Mutating an antibody Fv against an ArsR family regulator

The target is an ArsR family transcriptional regulator from Burkholderiales. Its site comprises a stretch rich in proline, glycine and acidic residues, a nearby helix, and two strands joined by a short loop.

Target: MPLLRVLEVLANAQRLEILRKLKTPGSFPPQDEGDPLVDGVCVSSIQEGQGLAFSTTSKYLADLASVGLVTVKRAGRWSYYRRDERAIAALAKRMAREL

Starting Fv: VH: QVQLVQSGAEVKKPGASVKVSCKAFGYTFTDHAIHWVRQAPGQGLEWVGWINPDAGRTNYAQKFQGRVTMTRDTSISTAYMELSRLRSDDTAVYYCARGVREGGRRIPGAYWGQGTMVTVSS VL: DIQMTQSPSSVSASVGDRVTIACRASQSVSNWLNWYQQRPGKAPQLLIYAASNLFSGVPSRFSGSGSGTDFTLTINSLQPEDFATYYCQQLFTSPRTFGGGTKLEIK

This is the structural model for those sequences.
């Protein structure tokens, strides 16, 4: 994954905020579907927590996933998002090495 | 009108199992998780776990892990909680509950069943 | 697990009094805290969600406040129907634990 592409995805205040809040999944509004710590945070809880339209929320989460910073788990009609802590740690090391 | 109707009272001996039902009315059953909460006589409320009826996913409080099983039958809009290897301190009223959506906001704990008394005695 | 501590465990009050009930979490639960009323022999009923929001149909004499670890339920001008047991519940993480309850009795 080119570093420029990862940085382009991170260059958005809402996508950064989502990524930061996912450090503490319980900080999003309570979800009836899945446990945020076990399964991840569902799209509707992220939407509610950010005050965004559903389509915008889905797009931002897909953008973060496309560069490997979050993972998605699907169960029925529900999608659950979680930070990929290994990928984020690797990005930090890559930035220190290449910049 | 949203309603949760639970099965009737049960008397069980120690070591047996009990299966409590919770039938949903007035909404699309698969849209909302069902939470189970119990209350021993004269005591407070204790969260047991939840089931998401859409995918059948569950989460149990650690205290009940290995003894509780939550299931559902979407064809009859019914959730179940089964508790095995019963002992006298499992004597309680067992409630099912769900949330509601108002103004695009999810509000947990809005609707409760009437409760099911389970008595475990020798 | 997050422990929820309610105080007092019971309170005696008269019709018309103002009563405050406290709930403390063992770690931050943000504002994801519900308050319930339970009358004898009945299922709990939701009063307050997300710390301070009044649920539909609940009288305005009930109010909630707090965030993080310290929360309060206030009942202004008690009515005869308010003599019941009150529970807080955190919804921040599983298990969604309850406080031990506060019994409000007529003086």
């Amino acid at each position: 994954m080119p570093l420029l592409r990862v940085l382009e995805v991170l260059a958005n205040a809402q996508r950064l905020e989502i990524l930061r809040k996912l450090k503490t999944p319980g900080s999003f509004p309570p979800q009836d579907e899945g446990d945020p710590l076990v399964d991840g945070v569902c799209v509707s809880s992220i939407q509610e927590g950010q005050g965004l339209a559903f389509s915008t929320t889905s797009k931002y989460l897909a953008d973060l996933a496309s560069v490997g910073l979050v993972t998605v788990k699907r169960a029925g009609r529900w999608s659950y998002y979680r930070r990929d802590e290994r990928a984020i740690a690797a990005l930090a090391k890559r930035m220190a090495r290449e910049l | 009108q949203v309603q949760l109707v639970q099965s009737g009272a049960e008397v069980k001996k120690p070591g047996a199992s009990v299966k409590v039902s919770c039938k949903a009315f007035g909404y699309t059953f698969t849209d909302h998780a069902i939470h189970w909460v119990r209350q021993a006589p004269g005591q407070g409320l204790e969260w047991v776990g939840w089931i998401n009826p859409d995918a059948g996913r569950t989460n149990y409080a650690q205290k009940f892990q290995g003894r509780v099983t939550m299931t559902r039958d979407t064809s009859i809009s019914t959730a179940y909680m089964e508790l095995s290897r019963l002992r006298s301190d499992d004597t309680a009223v067992y409630y099912c509950a769900r949330g509601v959506r108002e103004g695009g906001r999810r509000i947990p704990g809005a609707y409760w069943g009437q409760g099911t008394m389970v008595t475990v005695s020798s | 697990d997050i422990q929820m501590t309610q105080s007092p465990s019971s309170v005696s009050a008269s019709v018309g009094d103002r009563v405050t009930i406290a709930c403390r979490a063992s770690q931050s639960v943000s504002n994801w805290l519900n308050w319930y009323q339970q009358r004898p022999g009945k299922a709990p009923q939701l009063l307050i969600y997300a710390a301070s929001n009044l649920f539909s149909g609940v009288p305005s004499r009930f109010s909630g406040s707090g965030s993080g670890t310290d929360f309060t339920l206030t009942i202004n001008s008690l009515q005869p129907e308010d003599f019941a047991t009150y529970y807080c519940q955190q919804l921040f993480t599983s298990p969604r634990t309850f406080g031990g309850g506060t019994k409000l009795e007529i003086k």

All structures here are computed models, and the binding outcomes are predicted from them rather than measured. Binder residues carry H: (heavy chain) or L: (light chain), target residues have no prefix, and numbering is sequential along each chain.

1. The predicted effect of H:W50L + H:R105A on binding is strongly negative. In the starting design, H:Trp50 lies against Gly34 and Asp35, while H:Arg105 only grazes Glu48. Losing the broad indole may matter more, but the variant cannot be placed reliably on the target.

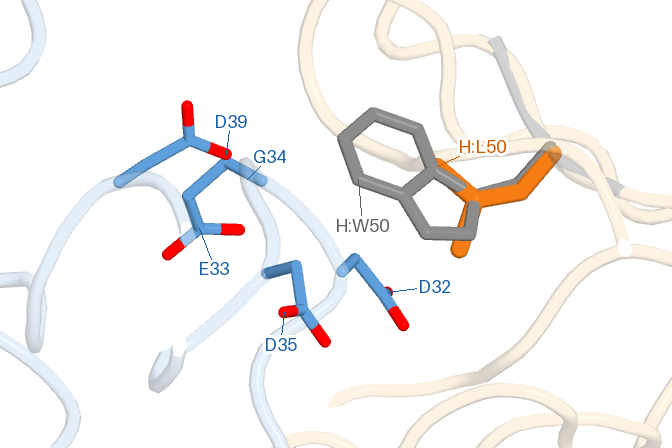
H:W50L is overlaid on the earlier pose near Gly34 and Asp35, with the old side chain gray, the new one orange and target residues blue. Throughout, dashed lines are the polar contacts of just the one model drawn; the text counts only contacts that most of the models share.

2. Within the binder, H:W50F + H:R106E sharply decreases predicted affinity. H:Arg106 forms a salt bridge with Glu33 and hydrogen bonds to Ser44 and the Pro30 backbone. Glutamate would plausibly be repelled by Asp32 and Glu33, although no dependable pose confirms this.

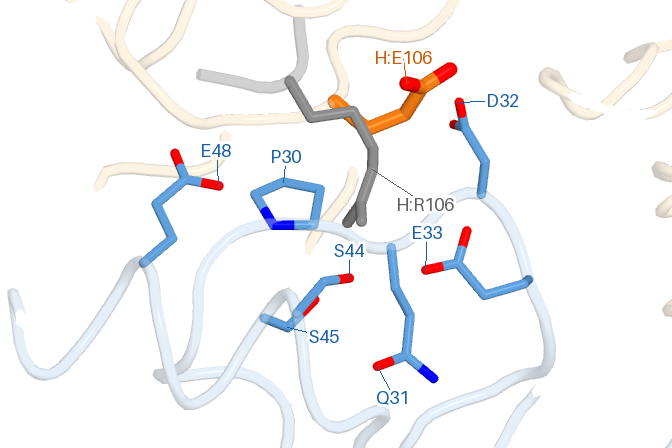
H:R106E is overlaid on the earlier pose near Asp32, Glu33 and Ser44.

3. Bearing H:N52F + L:F92Q, the binder is expected to bind far less strongly. H:Asn52 rests against Glu33, and L:Phe92 against Thr24 and Gly26. Crowding at the former or lost aromatic packing at the latter could be responsible; the new contacts are uncertain.

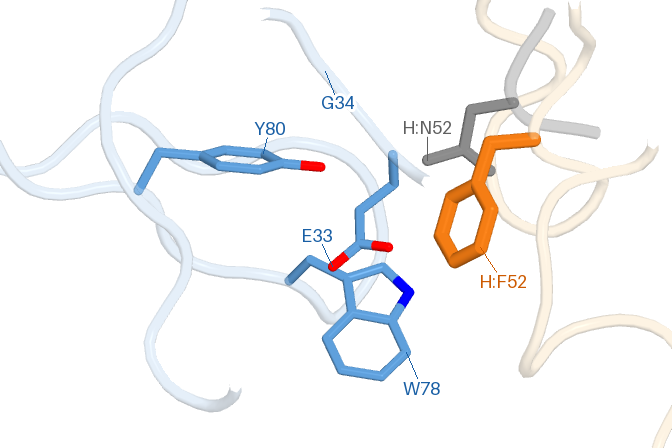
H:N52F is shown with Glu33 and Trp78.

4. The H:R106N + L:L91W + L:F92S variant is predicted to bind much worse. It removes the charge facing Glu33, adds bulk beside Pro30 and takes away the ring against Gly26. Its pose is unresolved, and these effects cannot be separated.

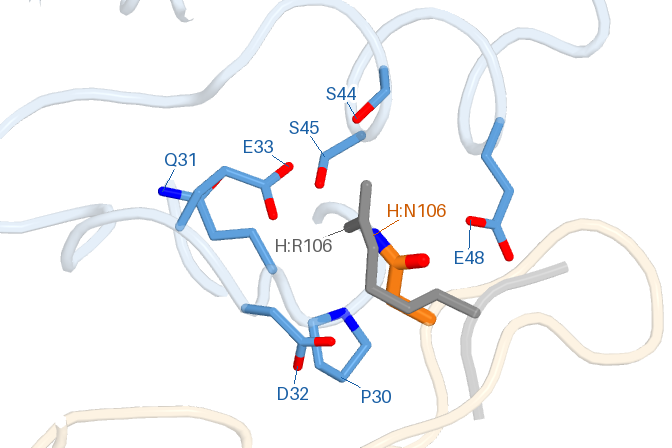
H:R106N is overlaid on the earlier pose near Glu33 and Ser44.

5. After H:N52K + L:W32V + L:F92Q, the binder is expected to hold on far more loosely than the best design so far. L:Trp32 hydrogen bonds to the Gly26 and Ser27 backbones and covers Phe28, Pro29 and Pro30. Valine offers neither that donor nor that surface, a possible cause in a variant with no trustworthy pose.

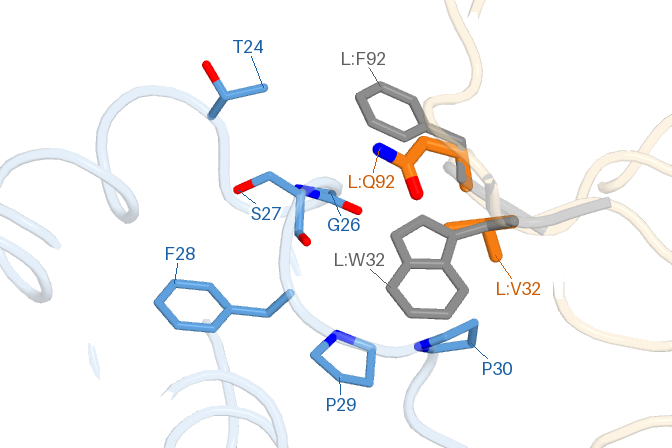
L:F92Q and L:W32V are overlaid on the earlier pose near Gly26 and Pro30.

6. It seems from the prediction that H:A33Y + L:W32F is highly unfavorable to binding. Tyrosine may not fit where H:Ala33 meets Asp32, and phenylalanine lacks the indole NH of L:Trp32. No settled pose is available to test either idea.

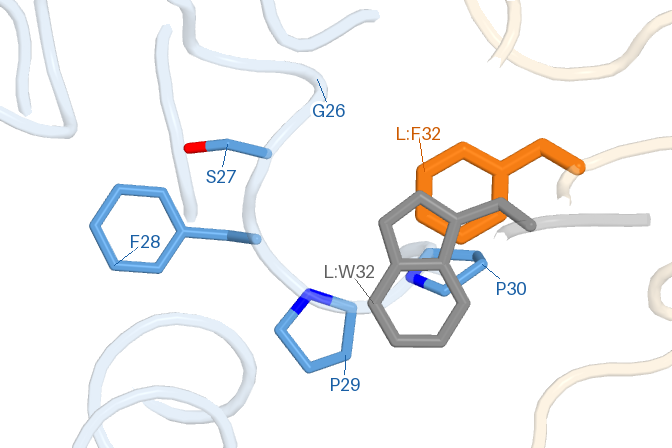
L:W32F is shown with Gly26 through Pro30.

7. The predicted effect of H:N52I + H:R106L is strongly positive, and both mutations are carried forward. H:Ile52 still touches Glu33, and H:Leu106 keeps the packing on Gln31 and Asp32 while giving up arginine's polar bonds. Elsewhere, H:His35 gains a hydrogen bond to the Asp32 backbone and H:Arg105 settles against Glu48, though H:Pro108 leaves Pro30. The shorter leucine may let the target loop seat better, but neither mutation is tested alone.

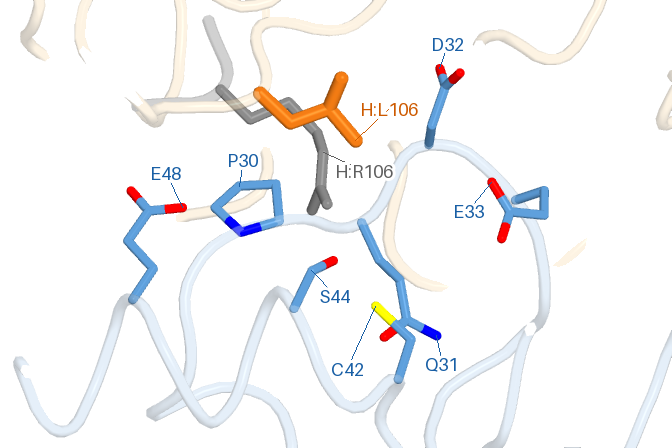
H:R106L is shown with Gln31, Asp32 and Glu33.

8. The H:H35Y + H:D54W + L:W32V change greatly decreases predicted affinity. It replaces three hydrogen-bonding residues: H:His35 at Asp32, H:Asp54 at Arg77, where it also forms a salt bridge, and L:Trp32 at Gly26 and Phe28. Any of these could matter, and the resulting pose is uncertain.

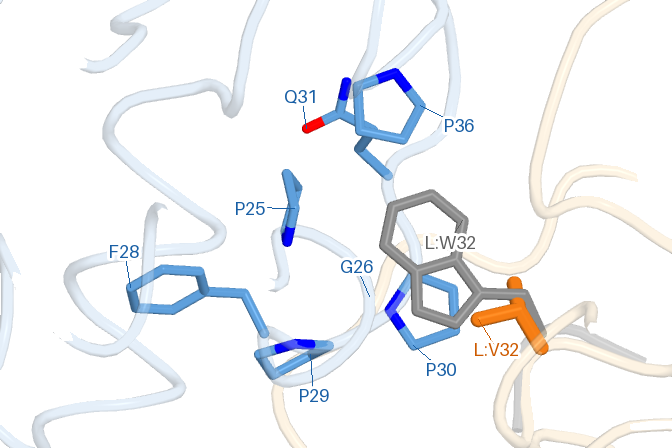
L:W32V is overlaid on the earlier pose near Gly26, Phe28 and Pro30.

9. Bearing L:S30H, the binder is predicted to bind more strongly, so the mutation is kept. Histidine stays against Gly26 but loses serine's hydrogen bond to that backbone, and L:Ser94 loses a bond to Asp35. A ring may cover glycine better, but the contacts do not explain the gain.

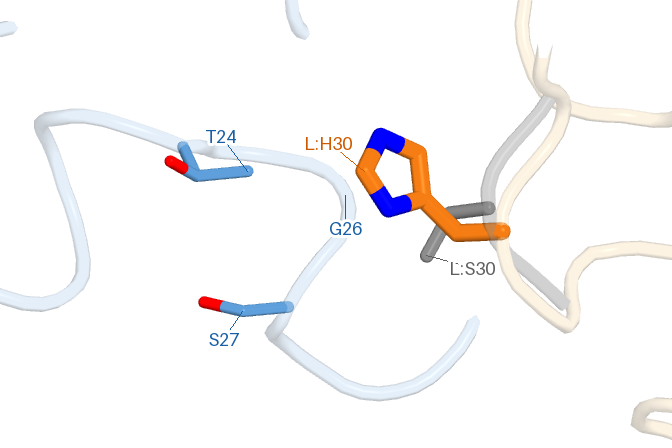
L:S30H is shown with Thr24, Gly26 and Ser27.

10. The H:R101E + H:R105L variant is computed to bind far worse. Leucine cannot keep the salt bridge between H:Arg105 and Glu48, and H:Arg101, which brushes Ser44, reverses its charge. Losing positive charge probably suits this acidic site poorly, although no reliable pose emerges.

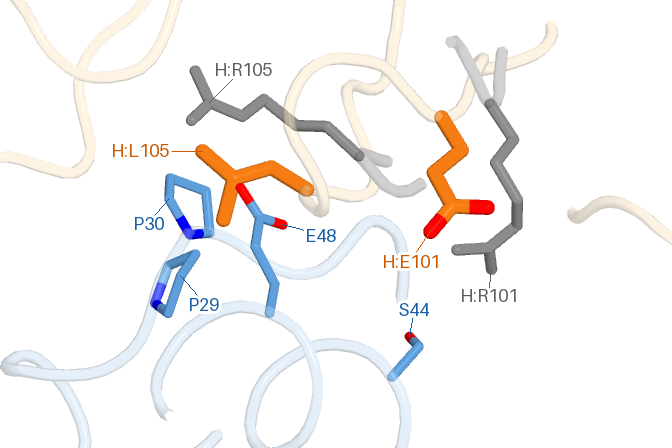
H:R105L and H:R101E are overlaid on the earlier pose near Ser44 and Glu48.

11. After H:H32G, the modelled binder holds on more loosely than the best design so far. Histidine only skims Trp78, and glycine likewise makes just faint contacts. H:Ala33 gains a backbone hydrogen bond to Asp32, but H:Asp54 loses its salt bridge with Arg77. The cost may be indirect, through a more flexible CDR-H1.

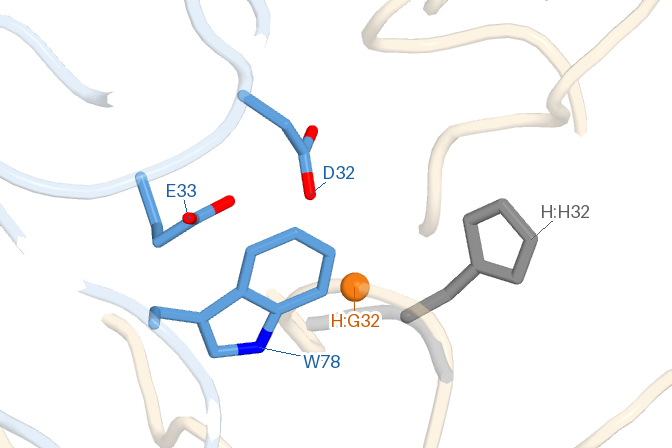
H:H32G is shown with Asp32, Glu33 and Trp78.

12. In the best design so far, H:L106R + L:H30S + L:F92L appears unfavorable to predicted binding. H:Arg106 trades packing on Asp32 for a salt bridge with Glu33, and L:Ser30 remains against Gly26. L:Leu92 reaches only Leu37, whereas phenylalanine also covers Gly26 and Pro36. New polar bonds apparently fail to repay the lost packing.

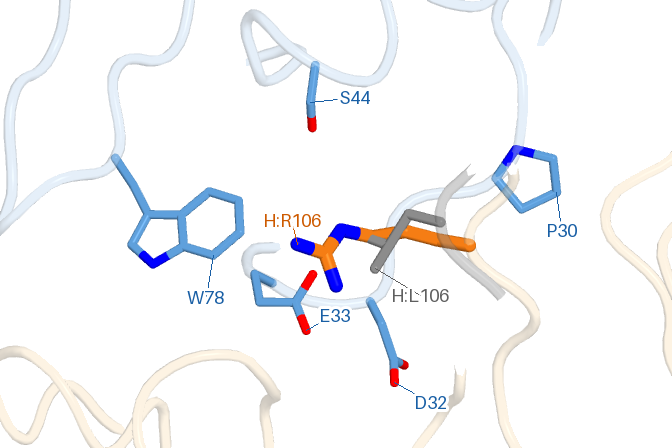
H:L106R is shown with Asp32 and Glu33.

13. The predicted effect of H:A33S + H:I52N + L:T93I is positive, and all three are carried forward. H:Ser33 and H:Asn52 hydrogen bond to Glu33, which their predecessors merely touch. The H:Ser33 backbone and H:His32 also gain bonds to Asp32. L:Ile93, like threonine, hardly reaches Asp35 and Leu37. Supplying donors to the carboxylates is the likeliest benefit, though no mutation is isolated.

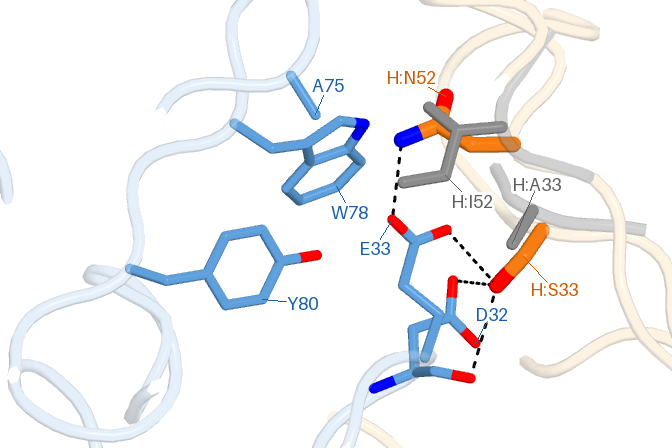
H:I52N and H:A33S are shown with Asp32 and Glu33.

14. Within the binder, H:S33T + H:L106R + L:H30S markedly decreases predicted affinity. H:Thr33 preserves serine's contacts, H:Arg106 leaves Gln31 and forms a salt bridge with Asp32, and L:Ser30 bonds to the Gly26 backbone. However, H:His32 loses its bond to Asp32, and H:Trp50 lifts off Gly34. The two reversions also occur in variant 12, which casts suspicion on them without clearing threonine.

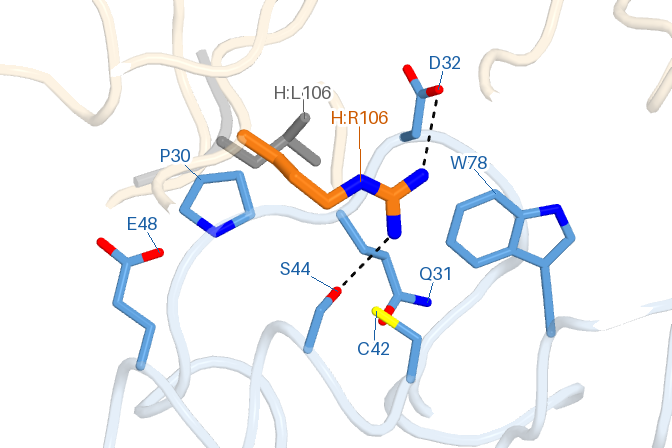
H:L106R is shown with Gln31, Asp32 and Trp78.

15. Bearing H:S33Y, the binder is expected to bind much less strongly. Tyrosine lies against Glu33 and Gly34 but forfeits the hydrogen bonds to Asp32 and Glu33. Although Asp32 finds new interactions with H:His35 and L:Arg96, H:His32 loses its bond to it and H:Trp50 parts from Glu33. This single mutation suggests that the position needs a small side chain.

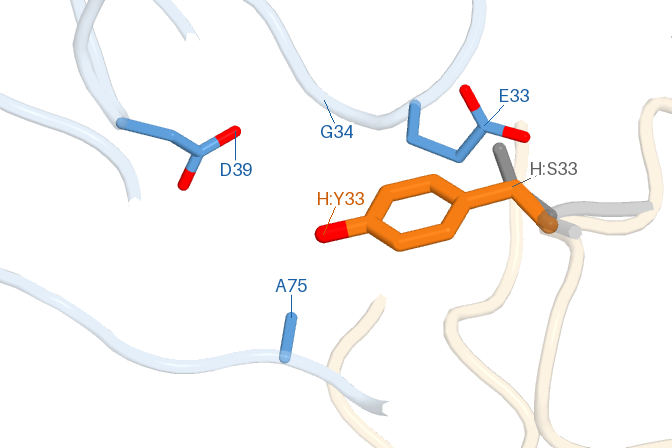
H:S33Y is shown near Glu33 and Gly34, with the old binder overlaid on the new pose.

16. The H:W50Y + L:F92W + L:R96G variant is predicted to bind much worse. H:Tyr50 stays on Glu33 and bonds to the Gly34 backbone, while L:Trp92 extends its position's packing to Pro25. L:Gly96 loses arginine's hydrogen bonds to the Gln31 and Asp32 backbones, making it the most plausible cause.

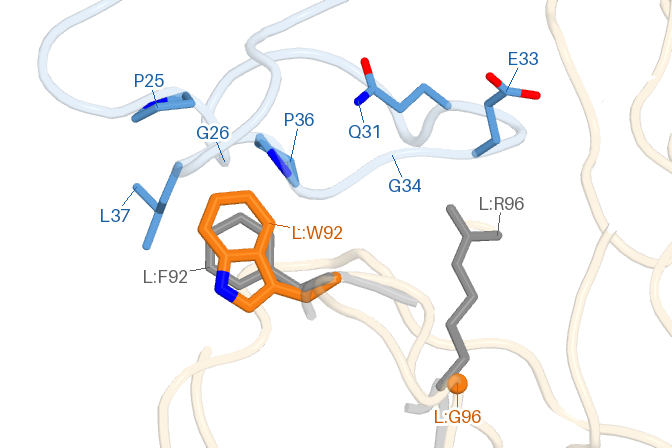
L:F92W and L:R96G are shown with Pro25, Gln31 and Pro36.

17. After L:R96F, the modelled binder holds on far more loosely than the best design so far. Phenylalanine only grazes Gly34 and cannot donate hydrogen bonds to the backbone carbonyls of Gln31 and Asp32. Together with variant 16, this suggests that arginine's donors matter and that bulk cannot replace them.

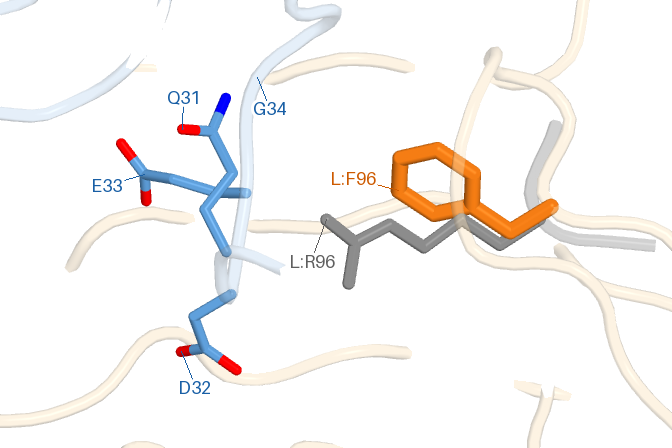
L:R96F is shown with Gln31, Asp32 and Gly34.

18. It seems that H:H35N + H:L106D + L:A50F is very unfavorable to computed binding. H:Asn35 loses histidine's bond to the Asp32 backbone. H:Asp106 abandons Gln31 and Asp32, perhaps through charge repulsion, and scarcely meets Glu48. L:Phe50 touches Pro30 as alanine does, so the heavy-chain mutations are the likelier causes.

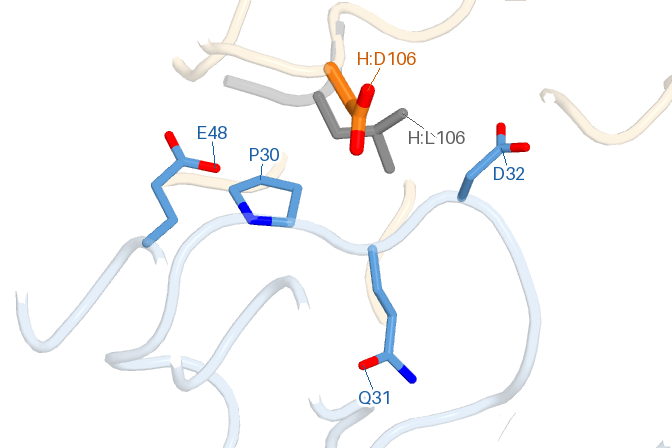
H:L106D is shown with Gln31, Asp32 and Glu48.

The best design overall is variant 13. It differs from the start by H:A33S + H:R106L + L:S30H + L:T93I and is predicted to bind far better.

Final Fv: VH: QVQLVQSGAEVKKPGASVKVSCKAFGYTFTDHSIHWVRQAPGQGLEWVGWINPDAGRTNYAQKFQGRVTMTRDTSISTAYMELSRLRSDDTAVYYCARGVREGGRLIPGAYWGQGTMVTVSS VL: DIQMTQSPSSVSASVGDRVTIACRASQSVHNWLNWYQQRPGKAPQLLIYAASNLFSGVPSRFSGSGSGTDFTLTINSLQPEDFATYYCQQLFISPRTFGGGTKLEIK

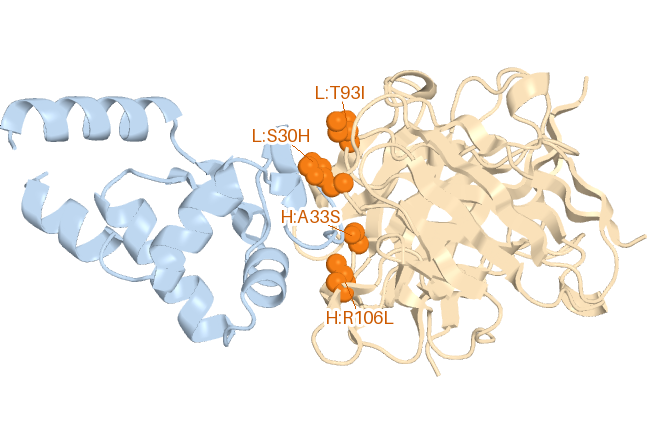
The final complex shows the target in pale blue, the binder in pale orange and side chains that differ from the start as orange spheres.

The predictions favor a binder that surrounds the target's Gln31 to Asp35 loop with hydrogen-bond donors: L:Arg96 and H:His35 for its backbone, H:His32 for Asp32, compact H:Ser33 and H:Asn52 for Glu33, and L:Ser94 for Asp35. Nonpolar H:Leu106 and H:Trp50 pack against the same loop, while the rings of L:His30, L:Trp32 and L:Phe92 cover Gly26 and the nearby prolines. Around this core, the favored design pairs H:Asp31 and H:Asp54 with Arg77, and keeps H:Arg57 and H:Arg105 beside acidic residues.

Single mutations argue against a bulky ring replacing H:Ser33 or L:Arg96, and against glycine replacing H:His32. Combined mutations argue, less directly, against acidic residues in CDR-H3 and against shrinking the aromatic side chains. An added salt bridge is no assurance of better predicted binding: the designs that fare best have leucine rather than arginine at H:106.